# An antibody Fv against a DUF2442 domain-containing protein

Target sequence: MNTLAIKFDDHAVDVSFTKTSLHFVLADGREISAPLEWFPRLRDATDDERKNWRFIGNGLGVHWSKIDEDVSVKALMKGTD

Starting Fv, numbered sequentially along each chain: VH: EVQLVESGGGLVQPGGSLRLSCAASGFTFSSSFMSWVRQAPGKGLEWVSVILDSGRTKYADSVKGRFTISRHNSKNTLYLQMNSLRAEDTAVYYCAREDFDLDVWGQGTTVTVSS VL: DIVMTQSPSFLSASVGDRVTITCRASQGGNYGFVAWYQQKPGKAPKLLIYAVDNLQSGVPSRFSGSGSGTEFTLTISSLQPEDFATYYCQQGSISRPPTFGQGTKLEIK

The predicted pose of the binder on its target:
């Protein structure tokens, strides 16, 4: 078996929304979806507010300036907050 | 090299005013979140204020209504206007860049409020 | 407001010791937004650990962070002479104003 060294990289490189979910694409190719119901400010936000985001910590988190909300990718992976 | 350099500290009487400046270099200032943090002599760190890239500002309760944070993006400069100064405002004032956390700090400028 | 309480406030240790500093938040929900700073006398604080357990670039690997819920720790696995300083924990993000612990002074025994 040729074992590739799997290098996890938890930094997000993309953020998107479905009707019910917040979605991240990670630098190592993994994808994470979380229910929007966990984030009332994002759930209730307009499309304009949702698209107004930026990476923080080089993708370890995301900040939405118009609704003043932060999400940590690390917290989503561990199931806390 | 990322650098933050504070200036404008000094001795001032209670009720007086000072304006602190922080010159930034080595990063894209206009897209950064910038904060002031202070440290009274022999005491710990106290967050004072933040200004976001959007221009949104937040203040600690202890300084609300007296201090105003601002930025001039084309000059790569952060400001703190301090009015109605009190003895308890005596501290070293640090300029810091905030990303996930406060990742870059200046060396500080000392403000002394004394009769 | 979230109060961060560090223990111990003062610690005396020898070079080579394993040192652990604890920080407790008054409320839960801070995981992912806890940081640790080192400050030497007359100098600005320096970020050591961000996002609970991420090592800042340029920081030696003997420093590590851990924690969840309301309890977070900074560990120095083998204390070096340059590690004698005051250490602060901090909670908060851009959306929630940061608060700092009161500090832990680490001195040579």
């Amino acid at each position: 078996m040729n074992t590739l060294a799997i290098k996890f990289d938890d930094h997000a490189v993309d953020v998107s929304f479905t009707k019910t979910s917040l979605h991240f694409v990670l630098a190592d190719g993994r994808e994470i979806s979380a229910p929007l119901e966990w984030f009332p400010r994002l759930r209730d936000a307009t499309d304009d507010e949702r698209k107004n985001w930026r990476f923080i910590g080089n993708g370890l988190g995301v900040h939405w300036s118009k609704i003043d909300e932060d999400v940590s990718v690390k917290a989503l992976m561990k199931g806390t907050d | 090299e990322v650098q933050l350099v504070e200036s404008g500290g000094g001795l001032v009487q209670p009720g007086g005013s000072l304006r602190l400046s922080c010159a930034a270099s080595g990063f894209t200032f206009s897209s950064s979140f910038m904060s002031w943090v202070r440290q009274a002599p022999g005491k710990g760190l106290e967050w004072v204020s933040v200004i976001l890239d959007s221009g949104r500002t937040k203040y600690a309760d202890s300084v609300k209504g007296r201090f105003t944070i601002s930025r001039h993006n084309s000059k790569n400069t952060l400001y703190l206007q301090m009015n109605s100064l009190r003895a308890e405002d005596t501290a070293v004032y640090y300029c810091a860049r905030e990303d996930f956390d406060l990742d870059v700090w200046g060396q500080g400028t000392t403000v002394t409020v004394s009769s | 407001d979230i109060v961060m309480t560090q223990s111990p406030s003062f610690l005396s240790a020898s070079v080579g010791d394993r040192v652990t500093i604890t920080c407790r938040a008054s409320q839960g929900g801070n995981y992912g937004f806890v940081a640790w700073y080192q400050q030497k006398p007359g100098k600005a604080p320096k970020l050591l650990i961000y996002a609970v357990d991420n090592l800042q670039s340029g920081v030696p690997s003997r420093f590590s962070g851990s924690g969840s819920g309301t309890e977070f720790t900074l560990t120095i696995s083998s204390l070096q002479p340059e590690d004698f300083a005051t250490y602060y924990c901090q909670q908060g993000s851009i959306s929630r104003p940061p608060t700092f612990g009161q500090g832990t002074k680490l001195e040579i025994k």

All structures and binding outcomes described here were computed, and none was measured.

## CDR-H2 and the light-chain loops

The first variant changed both heavy (H:) and light (L:) chains, putting tryptophan in place of H:Asp53, lysine in place of L:Gly29, tyrosine in place of L:Asn30 and glutamate in place of L:Asp53. Following these swaps, the complex was predicted to be far less stable than the starting one.

No reliable binding pose emerged. Originally, H:Asp53 had formed a salt bridge with the target's Arg54, and L:Asp53 with its Lys74 (unprefixed residues always belong to the target). L:Gly29 had only grazed Asp81, and L:Asn30 had no lasting contact. Tryptophan cannot supply the charge that pairs with arginine, a plausible cost, but no swap could be blamed individually.

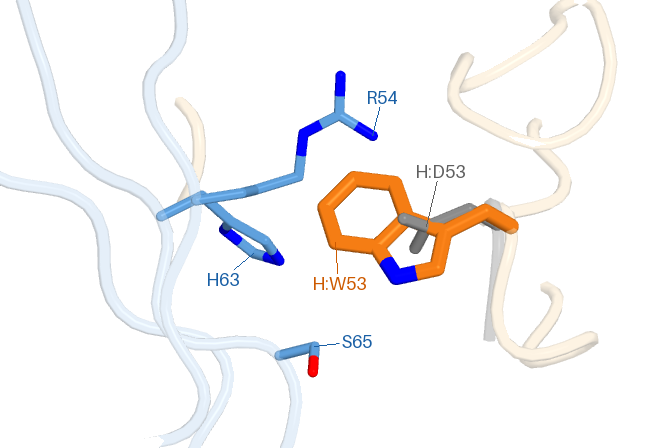
Tryptophan in place of H:Asp53, overlaid on the earlier pose near Arg54, His63 and Ser65, with the old side chain gray, the new one orange and the target's residues blue. The close-ups each come from a single predicted structure, whose polar contacts are dashed; the text goes by what most predictions agree on, which may be fewer bonds.

The form with aspartate in place of L:Asn30 was predicted to grip the target about as tightly as the starting design. Neither residue made a steady contact from this spot in CDR-L1, so the added charge apparently found no partner. The swap was not kept.

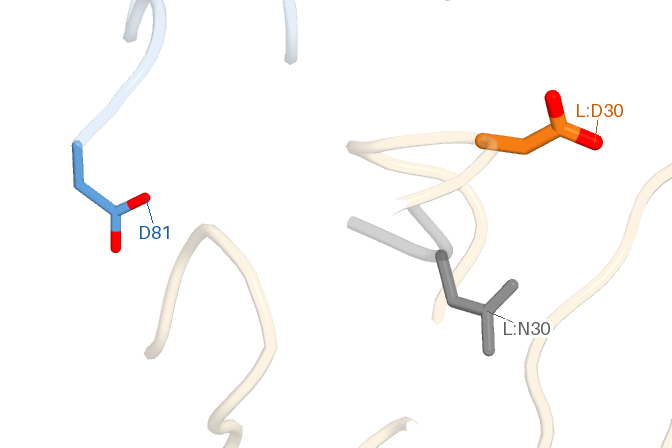
Aspartate in place of L:Asn30, shown with the target's Asp81.

With asparagine in place of L:Ser95, the binder was expected to bind far less tightly than the starting design. This CDR-L3 serine had lain against the acidic strand of Asp68, Glu69 and Asp70, hydrogen bonding to Asp70 through both backbone and side chain. Asparagine gave no trustworthy pose. Although also polar, it is larger, which suggested that the site depended on serine's close fit.

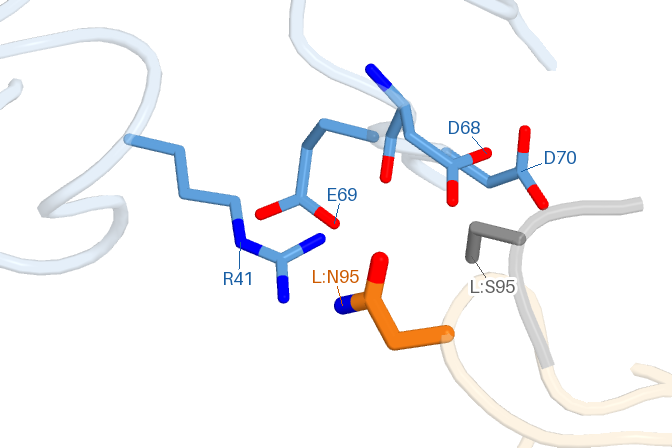
Asparagine in place of L:Ser95, overlaid on the earlier pose near Arg41, Asp68, Glu69 and Asp70.

## The target's strands and the loop at Gly57

The next variant combined tyrosine in place of H:Phe33, leucine in place of L:Phe33, glycine in place of L:Asp53 and arginine in place of L:Ser93. The predicted effect was a looser hold than the starting design's.

Some changes looked helpful. H:Tyr33 kept the packing on Arg54 and His63 and added a hydrogen bond to His63, while L:Arg93 replaced a hydrogen bond to Asp70 with a salt bridge. However, L:Leu33 merely brushed Ser72, where phenylalanine had covered Asp70, Val71 and Ser72, and L:Gly53 gave up the salt bridge to Lys74. The losses may have outweighed the gains, though the swaps were not tested separately. None was kept.

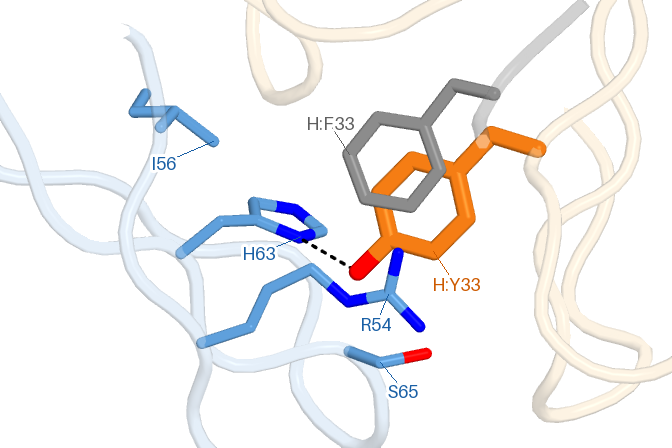
Tyrosine in place of H:Phe33, shown with Arg54, Ile56, His63 and Ser65.

Following the swap to threonine in place of H:Asp99, the modelled complex was less stable than the starting one. This CDR-H3 aspartate had rested on Ile56 and hydrogen bonded to the backbone of Gly57. Threonine only grazed Gly57, probably because its branched side chain could not position a hydrogen-bond acceptor as aspartate did. The aspartate stayed.

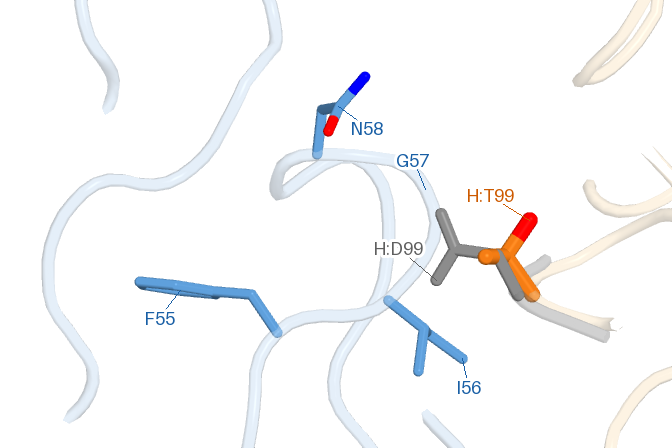
Threonine in place of H:Asp99, shown with Phe55, Ile56, Gly57 and Asn58.

The form with tryptophan in place of L:Ala51 was predicted to grip less tightly than the starting design. The small CDR-L2 alanine had sat against Lys74, whereas tryptophan spread over Ile56, Gly57, Leu60, Gly61 and Ser72. Much of that surface was already occupied: H:Phe100 lost its contacts with Leu60 and Gly61, and L:Phe33 lost Asp70. The new ring seemed to crowd out existing packing, and it was dropped.

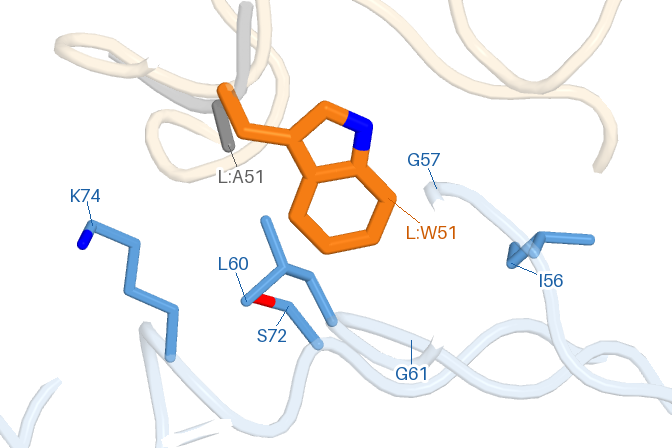
Tryptophan in place of L:Ala51, shown with Ile56, Gly57, Leu60, Gly61, Ser72 and Lys74.

## CDR-H3 and CDR-L2

With leucine in place of H:Glu98, the binder was expected to bind more tightly than the starting design, and this became the best design so far. Neither residue touched the target steadily, so contacts did not explain the gain. Removing a charge might have helped CDR-H3 settle, but that remained conjecture.

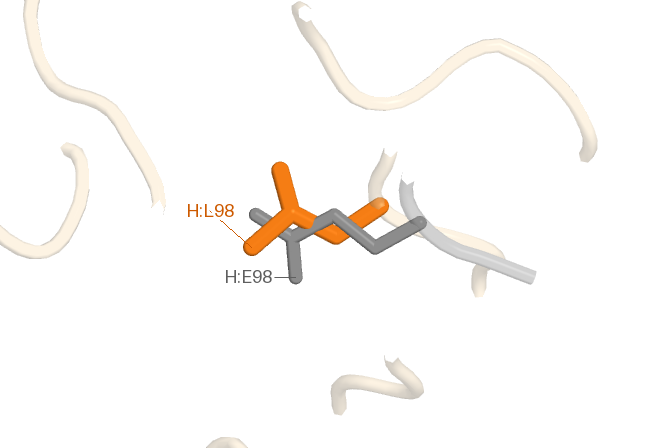
Leucine in place of H:Glu98, with no target residue close enough to be drawn.

Building on H:Leu98, the next swap was threonine in place of L:Asn54. Its predicted effect was a tighter hold, and it was carried forward. Asparagine had hydrogen bonded to Lys74 on the target's helix. Threonine preserved that bond and also packed against Leu60. With a hydroxyl and a methyl group, it likely suited a spot between a charged residue and a hydrophobic one.

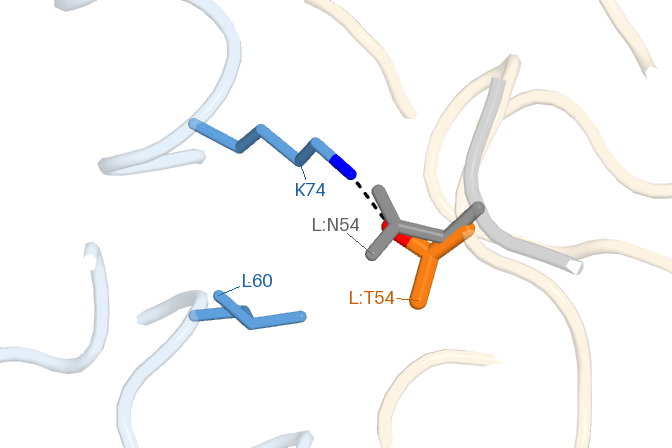
Threonine in place of L:Asn54, shown with Leu60 and Lys74.

## CDR-L1, CDR-L3 and the interface rim

Following the swap to lysine in place of L:Tyr31, the complex was predicted to be about as stable as the best design so far. By this stage the tyrosine only skimmed Ser72 and Ala75. Lysine did likewise and also brushed Glu69, without forming a salt bridge. Such glancing contacts apparently mattered little, and tyrosine remained.

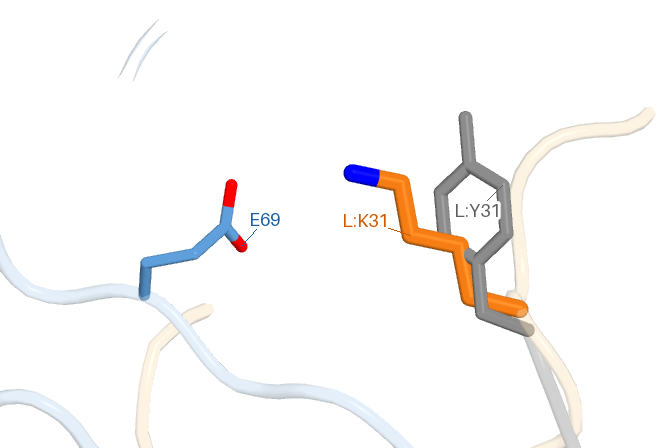
Lysine in place of L:Tyr31, shown with Glu69.

The form with tyrosine in place of L:Ser93 had a weaker predicted grip than the best design so far and was set aside. Serine had hydrogen bonded to Asp70. Tyrosine lay against Ile56, His63 and Asp70 but lacked that bond. Meanwhile, H:Asp99 and L:Ile94 lost their packing on Ile56, and L:Thr54 lost Leu60. Despite some new packing elsewhere, the large ring appeared to unsettle its neighbors.

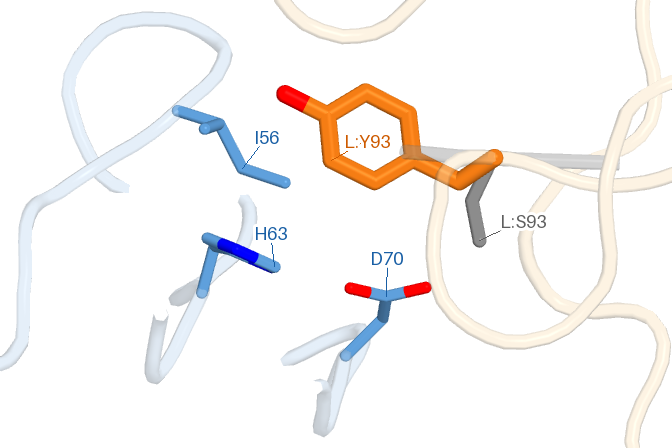
Tyrosine in place of L:Ser93, shown with Ile56, His63 and Asp70.

With serine in place of H:Asp101, lysine in place of L:Tyr31, glutamate in place of L:Gln56 and isoleucine in place of L:Pro98, the binder was expected to bind more tightly than the best design so far. All four swaps were carried forward.

Only L:Lys31 reached the target, lightly touching Ser72 and Ala75 as tyrosine had, along with Asp81. Elsewhere, L:Ser95 gained packing on Asp70, while H:Arg56 lost a hydrogen bond to the Ser65 backbone. These shifts offered no clear explanation. Lysine alone had made little difference, so the gain probably involved the other swaps or the combination.

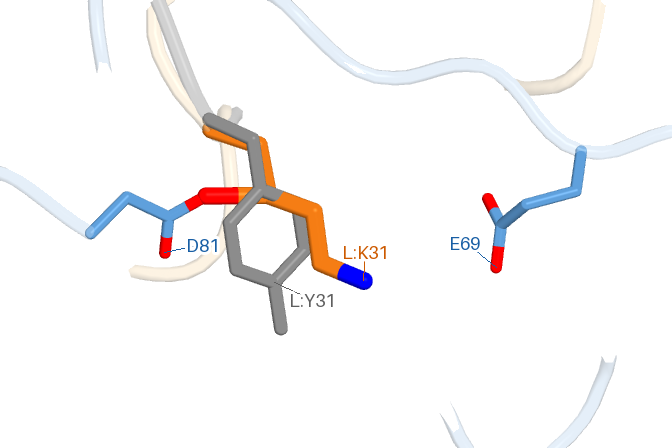
Lysine in place of L:Tyr31, shown with Glu69 and Asp81.

## Around Asp68 and the neighboring strands

Next came histidine in place of H:Arg56. The predicted hold was neither tighter nor looser than that of the best design so far, and arginine was retained. It had packed against Asp68 and formed a salt bridge with it, whereas histidine scarcely reached that residue. H:Lys58 also paired with Asp68, which may have made the arginine dispensable.

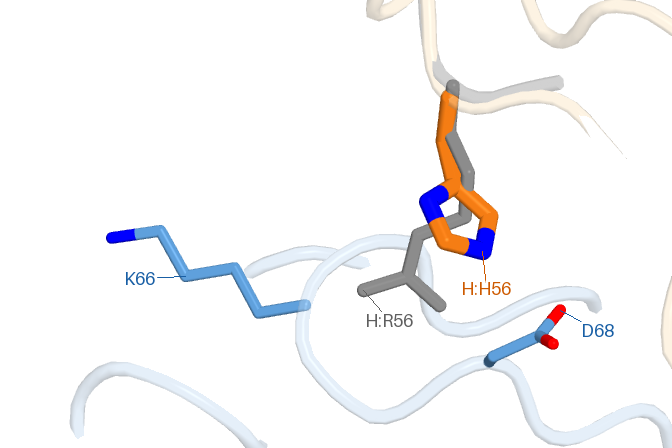
Histidine in place of H:Arg56, shown with Lys66 and Asp68.

Following threonine in place of H:Asp99, now tried in the best design so far, the modelled complex was less stable. Threonine again lost the hydrogen bond to the Gly57 backbone and made only faint contact with Ile56 and Gly57. H:Phe100 also slipped off Ile56, and L:Thr54 off Leu60. The same result in two backgrounds suggested that aspartate helped seat CDR-H3, and it stayed.

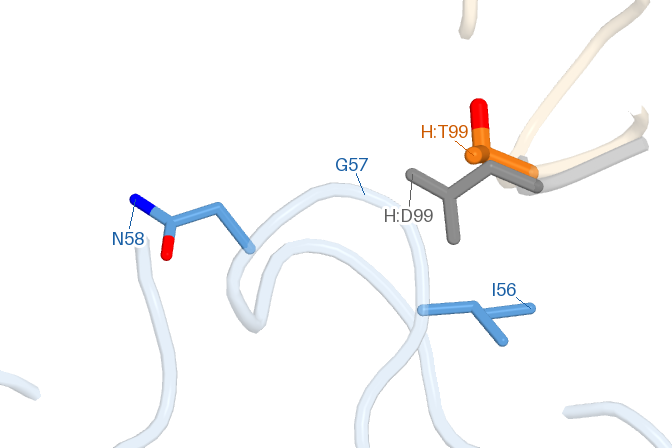
Threonine in place of H:Asp99, shown with Ile56, Gly57 and Asn58.

The form with tyrosine in place of L:Ser95 was predicted to grip far less tightly than the best design so far and was rejected. Tyrosine reached Arg41, packing and hydrogen bonding there, and kept both the Asp68 contact and the backbone bond to Asp70. It gave up serine's side-chain bond to Asp70 and the packing on Glu69 and Asp70. As with asparagine, a larger residue seemed unable to reproduce serine's fit.

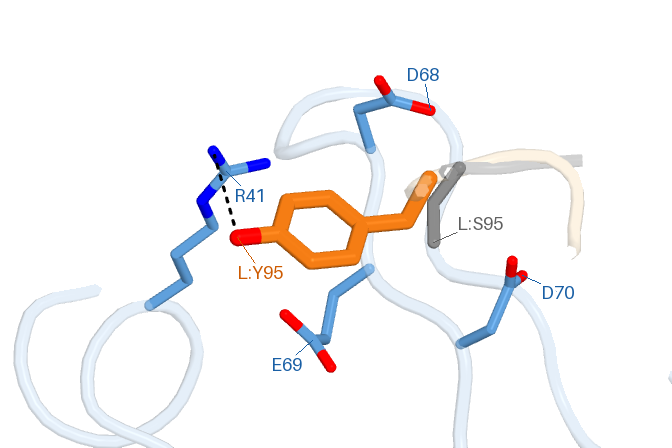
Tyrosine in place of L:Ser95, shown with Arg41, Asp68, Glu69 and Asp70.

With tyrosine in place of H:Asp53, histidine in place of H:Lys58, asparagine in place of H:Asp99 and histidine in place of L:Lys31, the binder was expected to bind far less tightly than the best design so far. None of these swaps was kept.

H:Tyr53 traded the Arg54 salt bridge for packing on Arg54 and Ser65, and H:His58 reduced the Asp68 salt bridge to a hydrogen bond. H:Asn99 still bonded to Gly57 but no longer rested on Ile56, while L:His31 made the same light contacts as lysine. The lost charge pairs were a likely cause, though their separate effects were unknown.

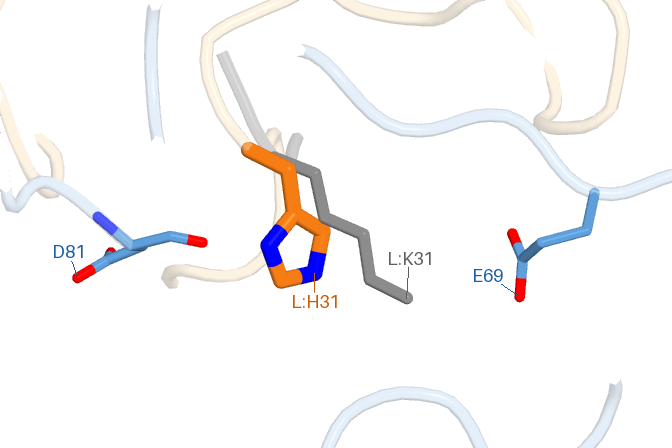
Histidine in place of L:Lys31, shown with Glu69 and Asp81.

## The whole interface

The best design overall carried H:Leu98, H:Ser101, L:Lys31, L:Thr54, L:Glu56 and L:Ile98. It was predicted to bind far more tightly than the starting design, with a confidently modelled interface.

Final sequence: VH: EVQLVESGGGLVQPGGSLRLSCAASGFTFSSSFMSWVRQAPGKGLEWVSVILDSGRTKYADSVKGRFTISRHNSKNTLYLQMNSLRAEDTAVYYCARLDFSLDVWGQGTTVTVSS VL: DIVMTQSPSFLSASVGDRVTITCRASQGGNKGFVAWYQQKPGKAPKLLIYAVDTLESGVPSRFSGSGSGTEFTLTISSLQPEDFATYYCQQGSISRPITFGQGTKLEIK

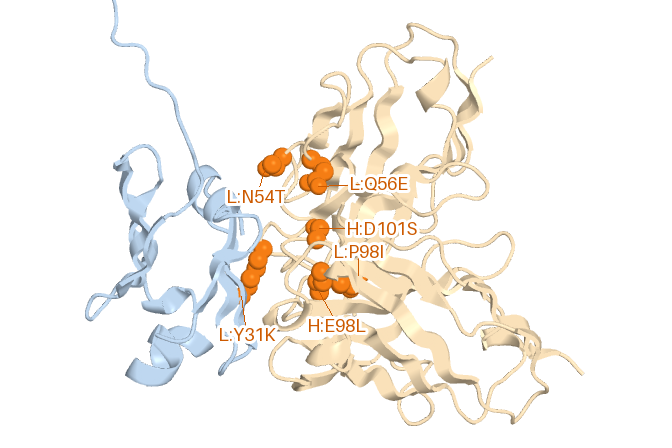
The final complex, with the target pale blue, the binder pale orange and the side chains that differ from the start as orange spheres.

The predictions favored a small hydroxyl-bearing side chain against the target's acidic strand, most clearly at L:Ser95 and also at L:Ser93, both bonding to Asp70. They favored aspartate at H:Asp99, beside Gly57, and the mixed polar and nonpolar character of L:Thr54, between Lys74 and Leu60. H:Phe33, H:Phe100, L:Phe33 and L:Ile94 supplied hydrophobic packing across the strands, with small L:Ala51 leaving them room.

Complementary charges framed this core: H:Asp53 with Arg54, H:Lys58 with Asp68, and L:Asp53 with Lys74 and Lys78. These looked worth preserving, although they were only altered in combined variants. Positions with little or no target contact, such as H:Leu98, offered room for predicted gains. What the predictions disfavored was adding bulky rings at snug sites, especially where a new contact came at the price of an established hydrogen bond or a neighbor's packing.